# Substitutions in a nanobody against a Crotonoideae S-protein homolog

The starting design is a 113-residue nanobody modelled against an S-protein homolog from Crotonoideae, possibly a single domain of that protein. Structures and outcomes here are computed, not measured: each verdict on binding reflects how a structure prediction model judges the interface.

Target sequence: MSRPFLDDIFHGLAILTILLAAATKAHGDTIVHVLNGLPKGSQALQNDFKSNDTSIPIIRKIMGAGEEYHWKVEGGVEYTCFSVWTSNFQKWTVFEPRRDQNHADVFWVVKEDGFYRSWDNKTWVKKAEWESE

Starting nanobody: QVQLVESGGGLVQPGRSLRLSCAASGYTVSKRINAWYRQAPGKQRELVASINPFDLIDYADSVKGRFTISRDNGKNTVYLQMNSLKPEDTAVYYCNVYMTNYWGQGTQVTVSS

Co-folded model of the target and the binder:
Amino acid sequence: MSRPFLDDIFHGLAILTILLAAATKAHGDTIVHVLNGLPKGSQALQNDFKSNDTSIPIIRKIMGAGEEYHWKVEGGVEYTCFSVWTSNFQKWTVFEPRRDQNHADVFWVVKEDGFYRSWDNKTWVKKAEWESE
Amino acid sequence: QVQLVESGGGLVQPGRSLRLSCAASGYTVSKRINAWYRQAPGKQRELVASINPFDLIDYADSVKGRFTISRDNGKNTVYLQMNSLKPEDTAVYYCNVYMTNYWGQGTQVTVSS
């Protein structure tokens, strides 16, 4: 009669242990990937990457359709990107430690209708849309 | 409606300075890439300087160390400080929102003895 309650507690502790171990292993090792997923033949995508650590220089990447840029994020550092494609623009958060540092990878794809994030390169969520005049 | 109005051009002797202003309306200068272009007679329009929302600045090689782009977000205005002017800086200078067809009408800068 009491088996379900004890099983629930044991399962909860096991899940918490796994989540804590995953969290402690992911910090400082995350690789961020940004893919230009605009149609073939599109004008180049300009991405300016800025961290919140002022000792890290801002990096400009001019990317043709299908090109990919990736880098390892040092622990605790946030990255923002300013993107320009034709008359479209957006400033968006590429890496946020609280959101992303538990993951080995953060994948981004820039598309005609917006900016998509995935942690596993399989499940995608739209996080931002282009601004224009 | 986006409007860009340049001012501050003129005739100056070599080695002197000018400050160009671009008063913007219809958009927020801190949210876009703002650029200065110039066009000398018989030449193509060329990028002189640009500034993005992160204050990442790019200069043409010919003006590095002499020109400074800046903006005042409170006045929604973009500036080009031009020091140590040379005759080859003679051109019409245009303010532009990068990768758009939004241009000012231009302001003439003439550097001559």

Numbering runs sequentially along each chain, without an antibody scheme. The nanobody lies mainly across the target's strands. In CDR2, Phe54 rests among target Asp48, Lys50, Thr80, Cys81, Phe82 and Lys91. Beside it, Asn52 hydrogen-bonds to target Asp48, Pro53 meets target Phe82, and Leu56 covers target Ile58 and Arg60.

In CDR1, Arg32 lies against target Phe89 and forms a salt bridge with target Glu133, while Ile33 contacts target Phe82 and Val84. In CDR3, Met99 and Thr100 reach target Val84, Thr86 and Ser87. Each variant is compared with the parent sequence, the best design up to that point.

## F54L/D58E

With F54L/D58E, predicted affinity is much lower. Binder Leu54 keeps the ring's neighbours and adds a backbone hydrogen bond to target Lys50, while binder Glu58 gains a salt bridge with target Arg60. However, binder Ile33 and Met99 both lose target Val84. Leucine may fill the site less well than a flat ring, but neither substitution is isolated.

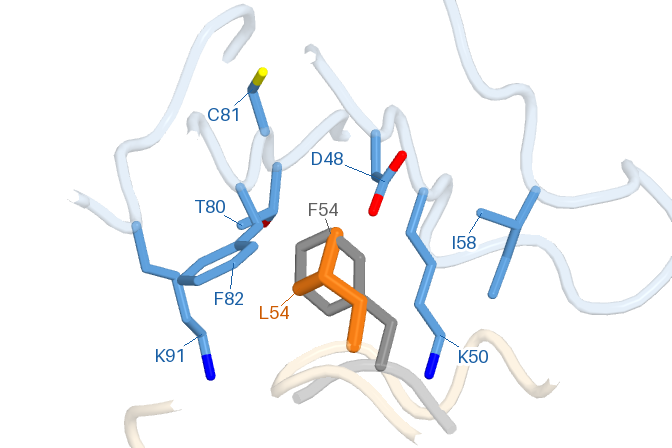
F54L near target Asp48, Lys50, Phe82 and Lys91, with the old side chain gray, the new one orange and target residues blue. Dashes in these pictures mark polar contacts in a single prediction; the description keeps to bonds found in a majority of the models.

## R32M/Y98Q

R32M/Y98Q is expected to hurt badly, and the model cannot place the nanobody reliably. Methionine cannot reproduce binder Arg32's salt bridge with target Glu133. Binder Tyr98 only grazes target Gln46 and Val84, though it could support its own loop. Either loss might be responsible.

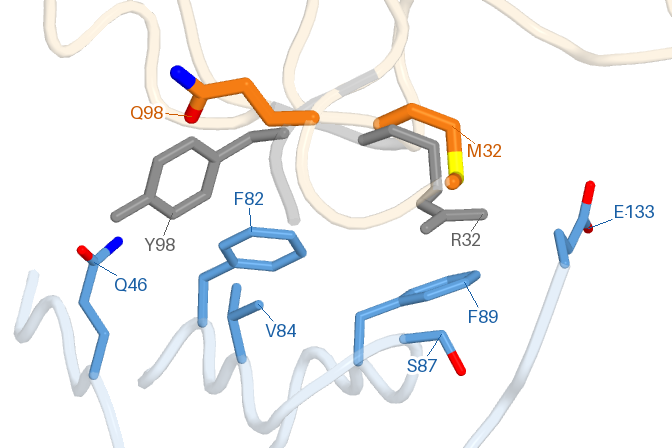
R32M and Y98Q with target Gln46, Val84, Phe89 and Glu133.

## I33L

I33L makes the nanobody more likely to bind, by the model, and is carried forward. Where isoleucine sits against target Phe82 and Val84, leucine only brushes target Gln46, Arg60 and Phe82. Binder Asn52 gains contact with target Phe82. Perhaps moving the side chain's branch lets neighbouring residues settle, since leucine's own contacts do not explain the gain.

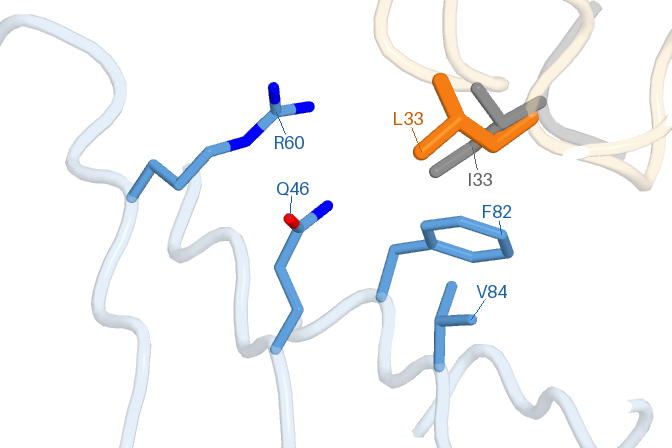
I33L beside target Gln46, Arg60, Phe82 and Val84.

## F54I/Y102H

Predicted affinity falls sharply for F54I/Y102H, and no dependable binding arrangement emerges. Isoleucine, branched close to the backbone, may fit poorly where binder Phe54 spreads between target Lys50, Phe82 and Lys91. Binder Tyr102, which touches target Glu133, also changes, so the cause is uncertain.

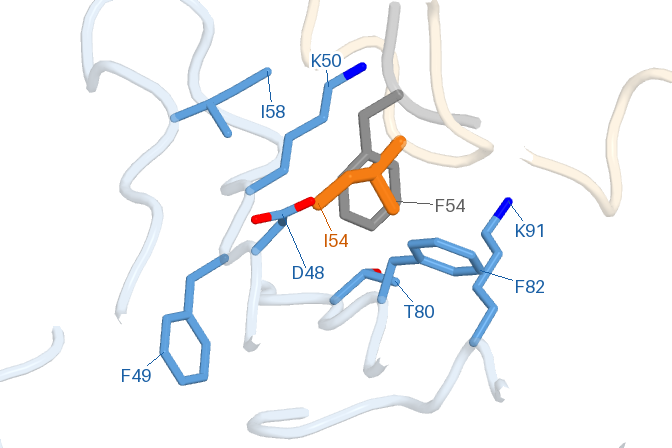
F54I among target Asp48, Lys50, Phe82 and Lys91.

## F54Y/M99R/Y102H

F54Y/M99R/Y102H is expected to help and becomes the parent sequence. Binder Tyr54 keeps the phenylalanine's contacts, reaches target Ile58, and hydrogen-bonds to target Thr80 and the backbone of Cys81 and Phe82. A hydroxyl on the same ring plausibly suits this partly polar site.

Binder Arg99 retains methionine's contact with target Thr86 and adds hydrogen bonds to target Gln43 and the Ala44 backbone. Binder His102 hydrogen-bonds to target Glu133, which tyrosine simply rests against. All three add polar contacts, so none can take the credit alone.

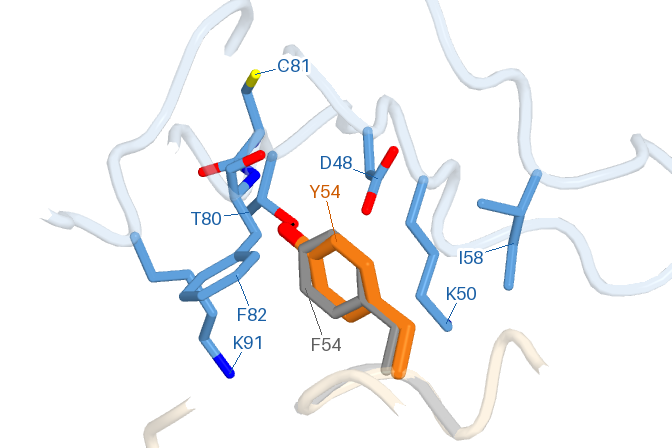
F54Y with target Ile58, Thr80, Cys81 and Phe82.

## Y54E/R99G

By the model, Y54E/R99G is far less likely to bind. Binder Glu54 forms salt bridges with target Lys50 and Lys91 but gives up tyrosine's other contacts. Binder Gly99 loses arginine's hydrogen bonds, and binder His102 loses its bond to target Glu133. Pairing charges on exposed lysines apparently cannot offset these losses.

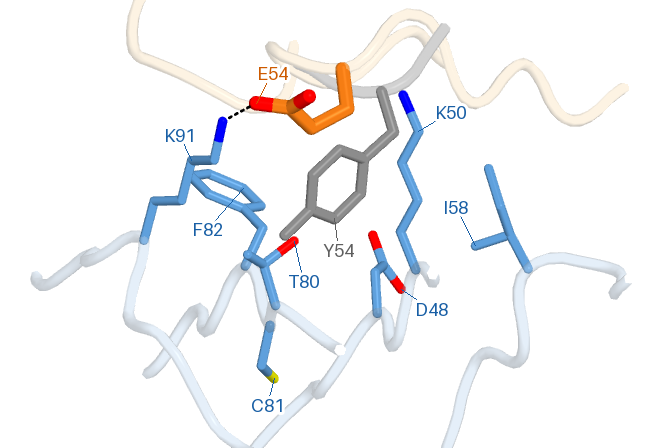
Y54E with target Lys50, Thr80, Phe82 and Lys91.

## R32K/S50Y/Y54H

A large drop in predicted affinity follows R32K/S50Y/Y54H, with no trustworthy placement. In the parent sequence, Arg32 also hydrogen-bonds to the target Ser87 backbone, and lysine offers fewer bonding directions. Histidine at binder position 54 lacks tyrosine's reach, while tyrosine at 50 adds bulk near target Arg60. Any of these could contribute.

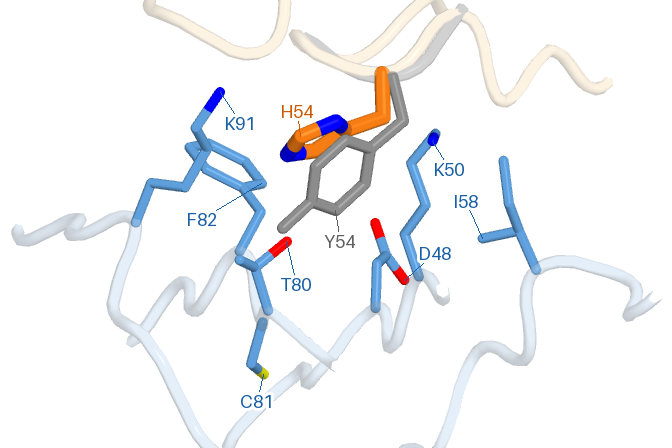
Y54H, with the variant laid onto the earlier design's pose, near target Thr80, Cys81 and Phe82.

## R99Q

R99Q leaves predicted affinity about the same, so arginine stays. Binder Gln99 touches target Thr86 but loses the hydrogen bonds to target Gln43 and Ala44. Those bonds appear dispensable, perhaps because water competes for them on a loop. This suggests that the earlier triple substitution does not depend on arginine specifically.

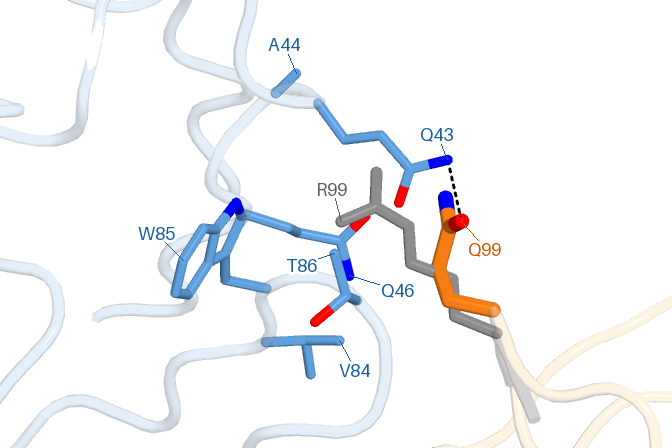
R99Q near target Gln43, Ala44 and Thr86.

## L33Y/Y54W/T100E

L33Y/Y54W/T100E is expected to hurt severely, leaving the nanobody's position unresolved. Tryptophan at binder position 54 is bulkier and lacks tyrosine's hydroxyl. Tyrosine at 33 may crowd target Phe82, and glutamate at 100 puts a charge where threonine meets target Ser87. Their effects cannot be separated.

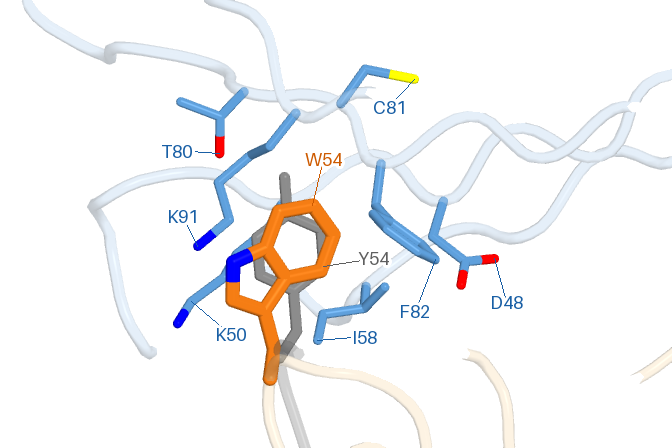
Y54W surrounded by target Lys50, Thr80, Phe82 and Lys91.

## N52R/R99G

The model rates N52R/R99G much less likely to bind and finds no convincing fit. Binder Asn52 hydrogen-bonds to target Asp48 and touches Phe82, a space that may be too tight for arginine despite its complementary charge. Glycine at binder position 99 removes a side chain and may also loosen CDR3.

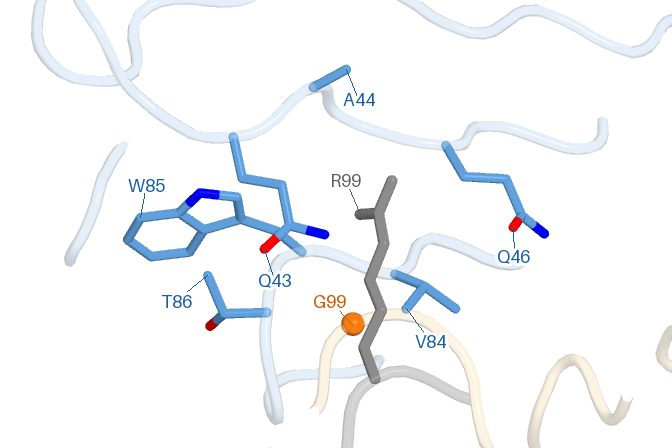
R99G beside target Gln43, Ala44 and Thr86.

## P53I/L56P

For P53I/L56P, predicted affinity is far lower and the docking is uncertain. Binder Pro53 contacts target Phe82, and binder Leu56 spans target Asp48, Ile58 and Arg60. Proline restricts the backbone, so removing one and adding another could reshape the loop that presents binder Tyr54.

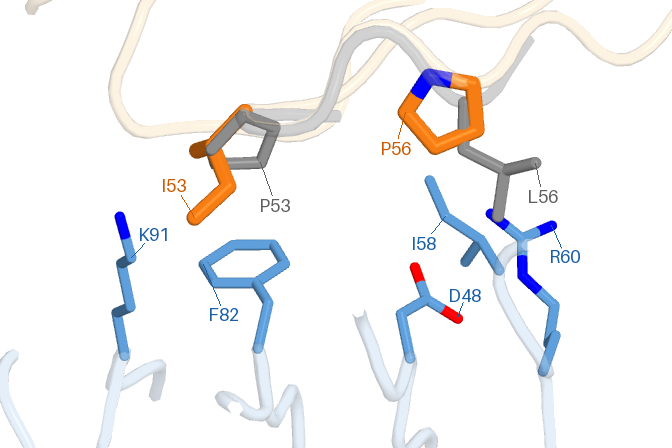
P53I and L56P with target Asp48, Ile58, Arg60 and Phe82.

## R32S

R32S alone is expected to hurt greatly. Binder Ser32 makes no lasting contact, whereas arginine engages target Ser87, Phe89 and Glu133. Elsewhere, binder Leu33 gains target Val84, and binder Asp58 pairs with target Arg60 as binder Leu56 loses it. Serine is probably too small to hold this side of the interface.

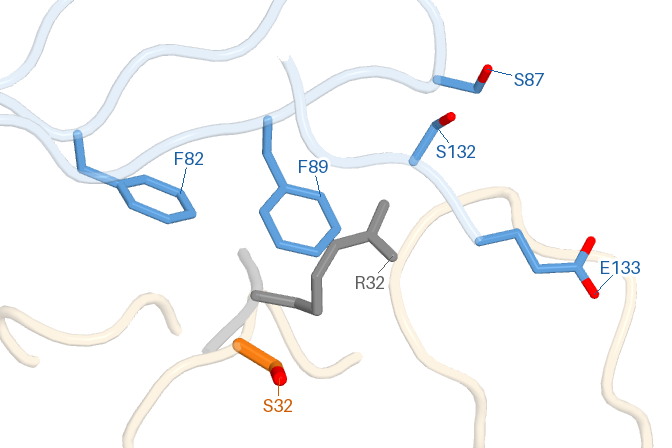
R32S near target Ser87, Phe89 and Glu133.

## R32S/L33F/Y98R

R32S/L33F/Y98R is also far less likely to bind, by the model, which settles on no reliable orientation. Losing binder Arg32 could be enough, given the previous variant. Replacing the light contacts of binder Leu33 and Tyr98 with phenylalanine and arginine brings no rescue.

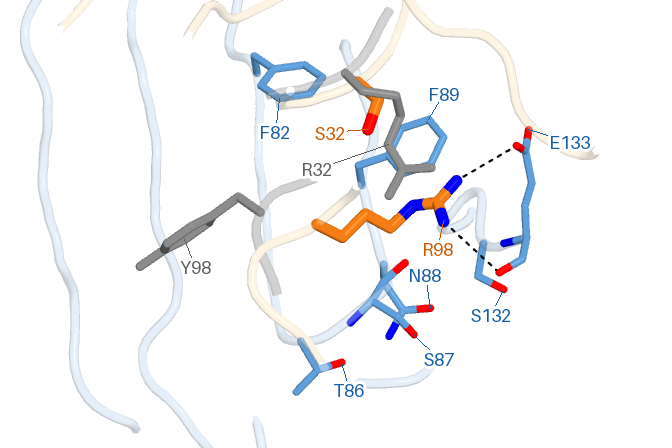
Y98R and R32S with target Thr86, Ser87, Phe89 and Glu133.

## L33Q/I57T

Predicted affinity is higher with L33Q/I57T, which becomes the parent sequence. Binder Gln33 turns leucine's glancing contacts into a hydrogen bond with target Gln46 and closer contact with Phe82. Binder Arg99 gains target Val84, including a backbone hydrogen bond, while binder Leu56 loses target Asp48.

Glutamine plausibly suits this boundary between polar and aromatic surface. Neither residue at binder position 57 makes steady target contact, but an indirect contribution from threonine remains possible.

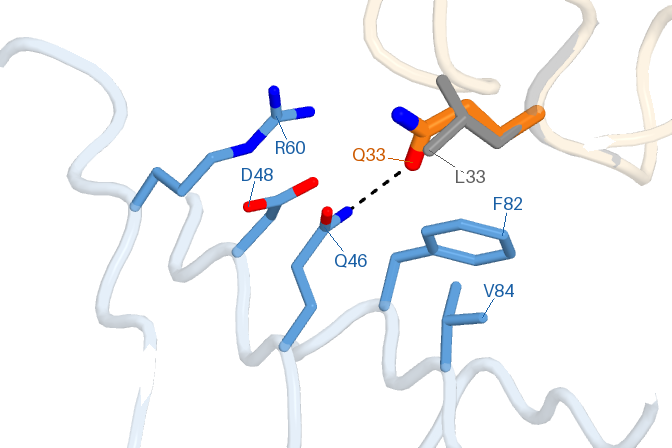
L33Q beside target Gln46 and Phe82.

## R32L/Y54I

R32L/Y54I lowers predicted affinity steeply, and the model offers no credible complex. Binder Arg32 now contacts target Phe89 and the Ser87 backbone, without the salt bridge, and leucine cannot supply that hydrogen bond. Isoleucine at binder position 54 removes both ring and hydroxyl. It also appears in an earlier unfavorable pair, so leucine need not be the cause.

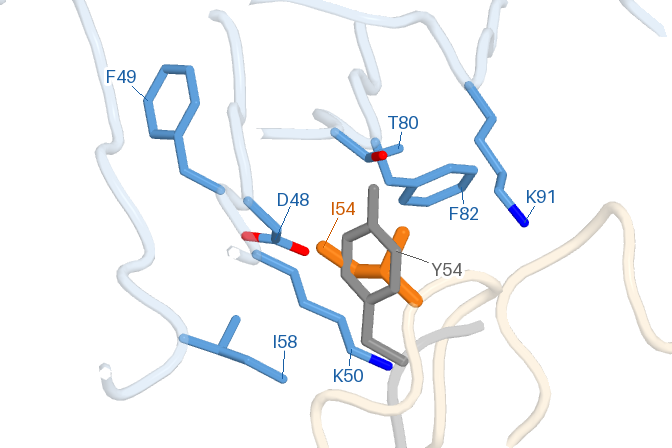
Y54I among target Asp48, Lys50, Thr80 and Phe82.

## R32I/R99Q

R32I/R99Q is expected to make little difference, and the parent sequence stays. Binder Ile32 keeps target Phe89 but loses the Ser87 bond. Binder Gln99 still bonds to target Gln43 and trades the Ala44 and Val84 backbone bonds for one to Thr86. Binder Tyr27 and His102 pick up target Glu133, and binder Tyr98 gains target Val84. Covering Phe89 may therefore matter more than positive charge, though these new contacts could be compensating.

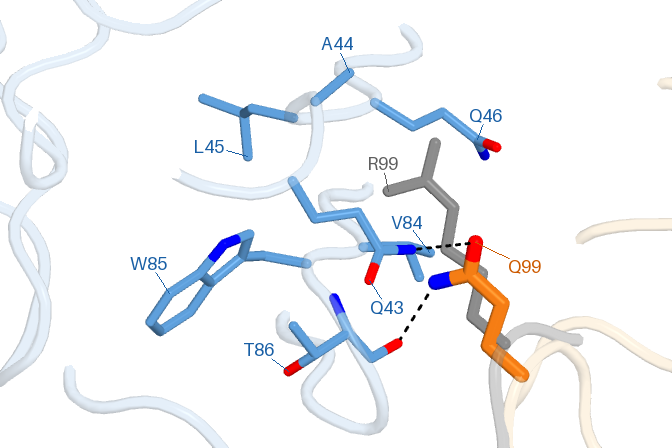
R99Q with target Gln43, Ala44, Val84 and Thr86.

## The resulting design

The best design carries I33Q/F54Y/I57T/M99R/Y102H relative to the start. Its predicted affinity is much higher, and the model is confident in its interface.

Final nanobody: QVQLVESGGGLVQPGRSLRLSCAASGYTVSKRQNAWYRQAPGKQRELVASINPYDLTDYADSVKGRFTISRDNGKNTVYLQMNSLKPEDTAVYYCNVYRTNHWGQGTQVTVSS

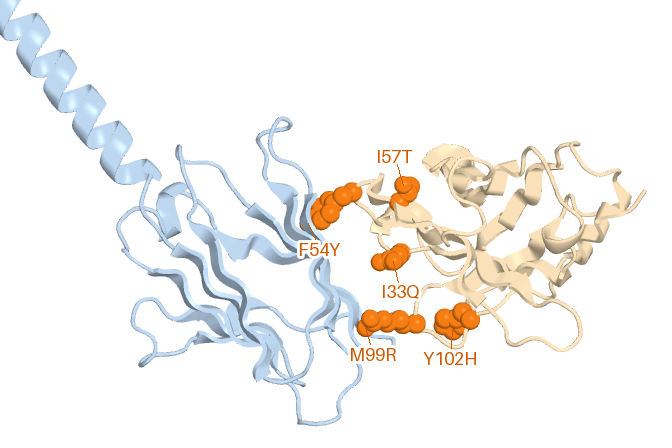
The whole final complex, with the target pale blue, the binder pale orange and side chains that differ from the start as orange spheres.

## What this target wants from a binder

The predictions favor an interface centred on target Phe82 and its neighbouring strands. Binder position 54 appears best served by tyrosine, whose ring covers the site while it hydrogen-bonds to target Thr80 and the nearby backbone. Leucine, isoleucine, glutamate, histidine and tryptophan there all accompany large predicted losses, though always alongside other substitutions. Binder Asn52, Pro53 and Leu56 are worth preserving around it.

Binder position 32 seems to need a side chain that covers target Phe89: arginine serves, and isoleucine is tolerated alongside Gln99. At binder position 33, the predictions favor glutamine facing target Gln46 and Phe82. Position 99 accepts arginine or glutamine, while binder Thr100 contacts target Ser87.

The clearest thing to avoid is serine at binder position 32. Combined substitutions also argue, less firmly, against aromatics at 33, glycine at 99 and moving the CDR2 proline. New salt bridges to target Lys50, Arg60 or Lys91 do not make up for lost contacts in these predictions.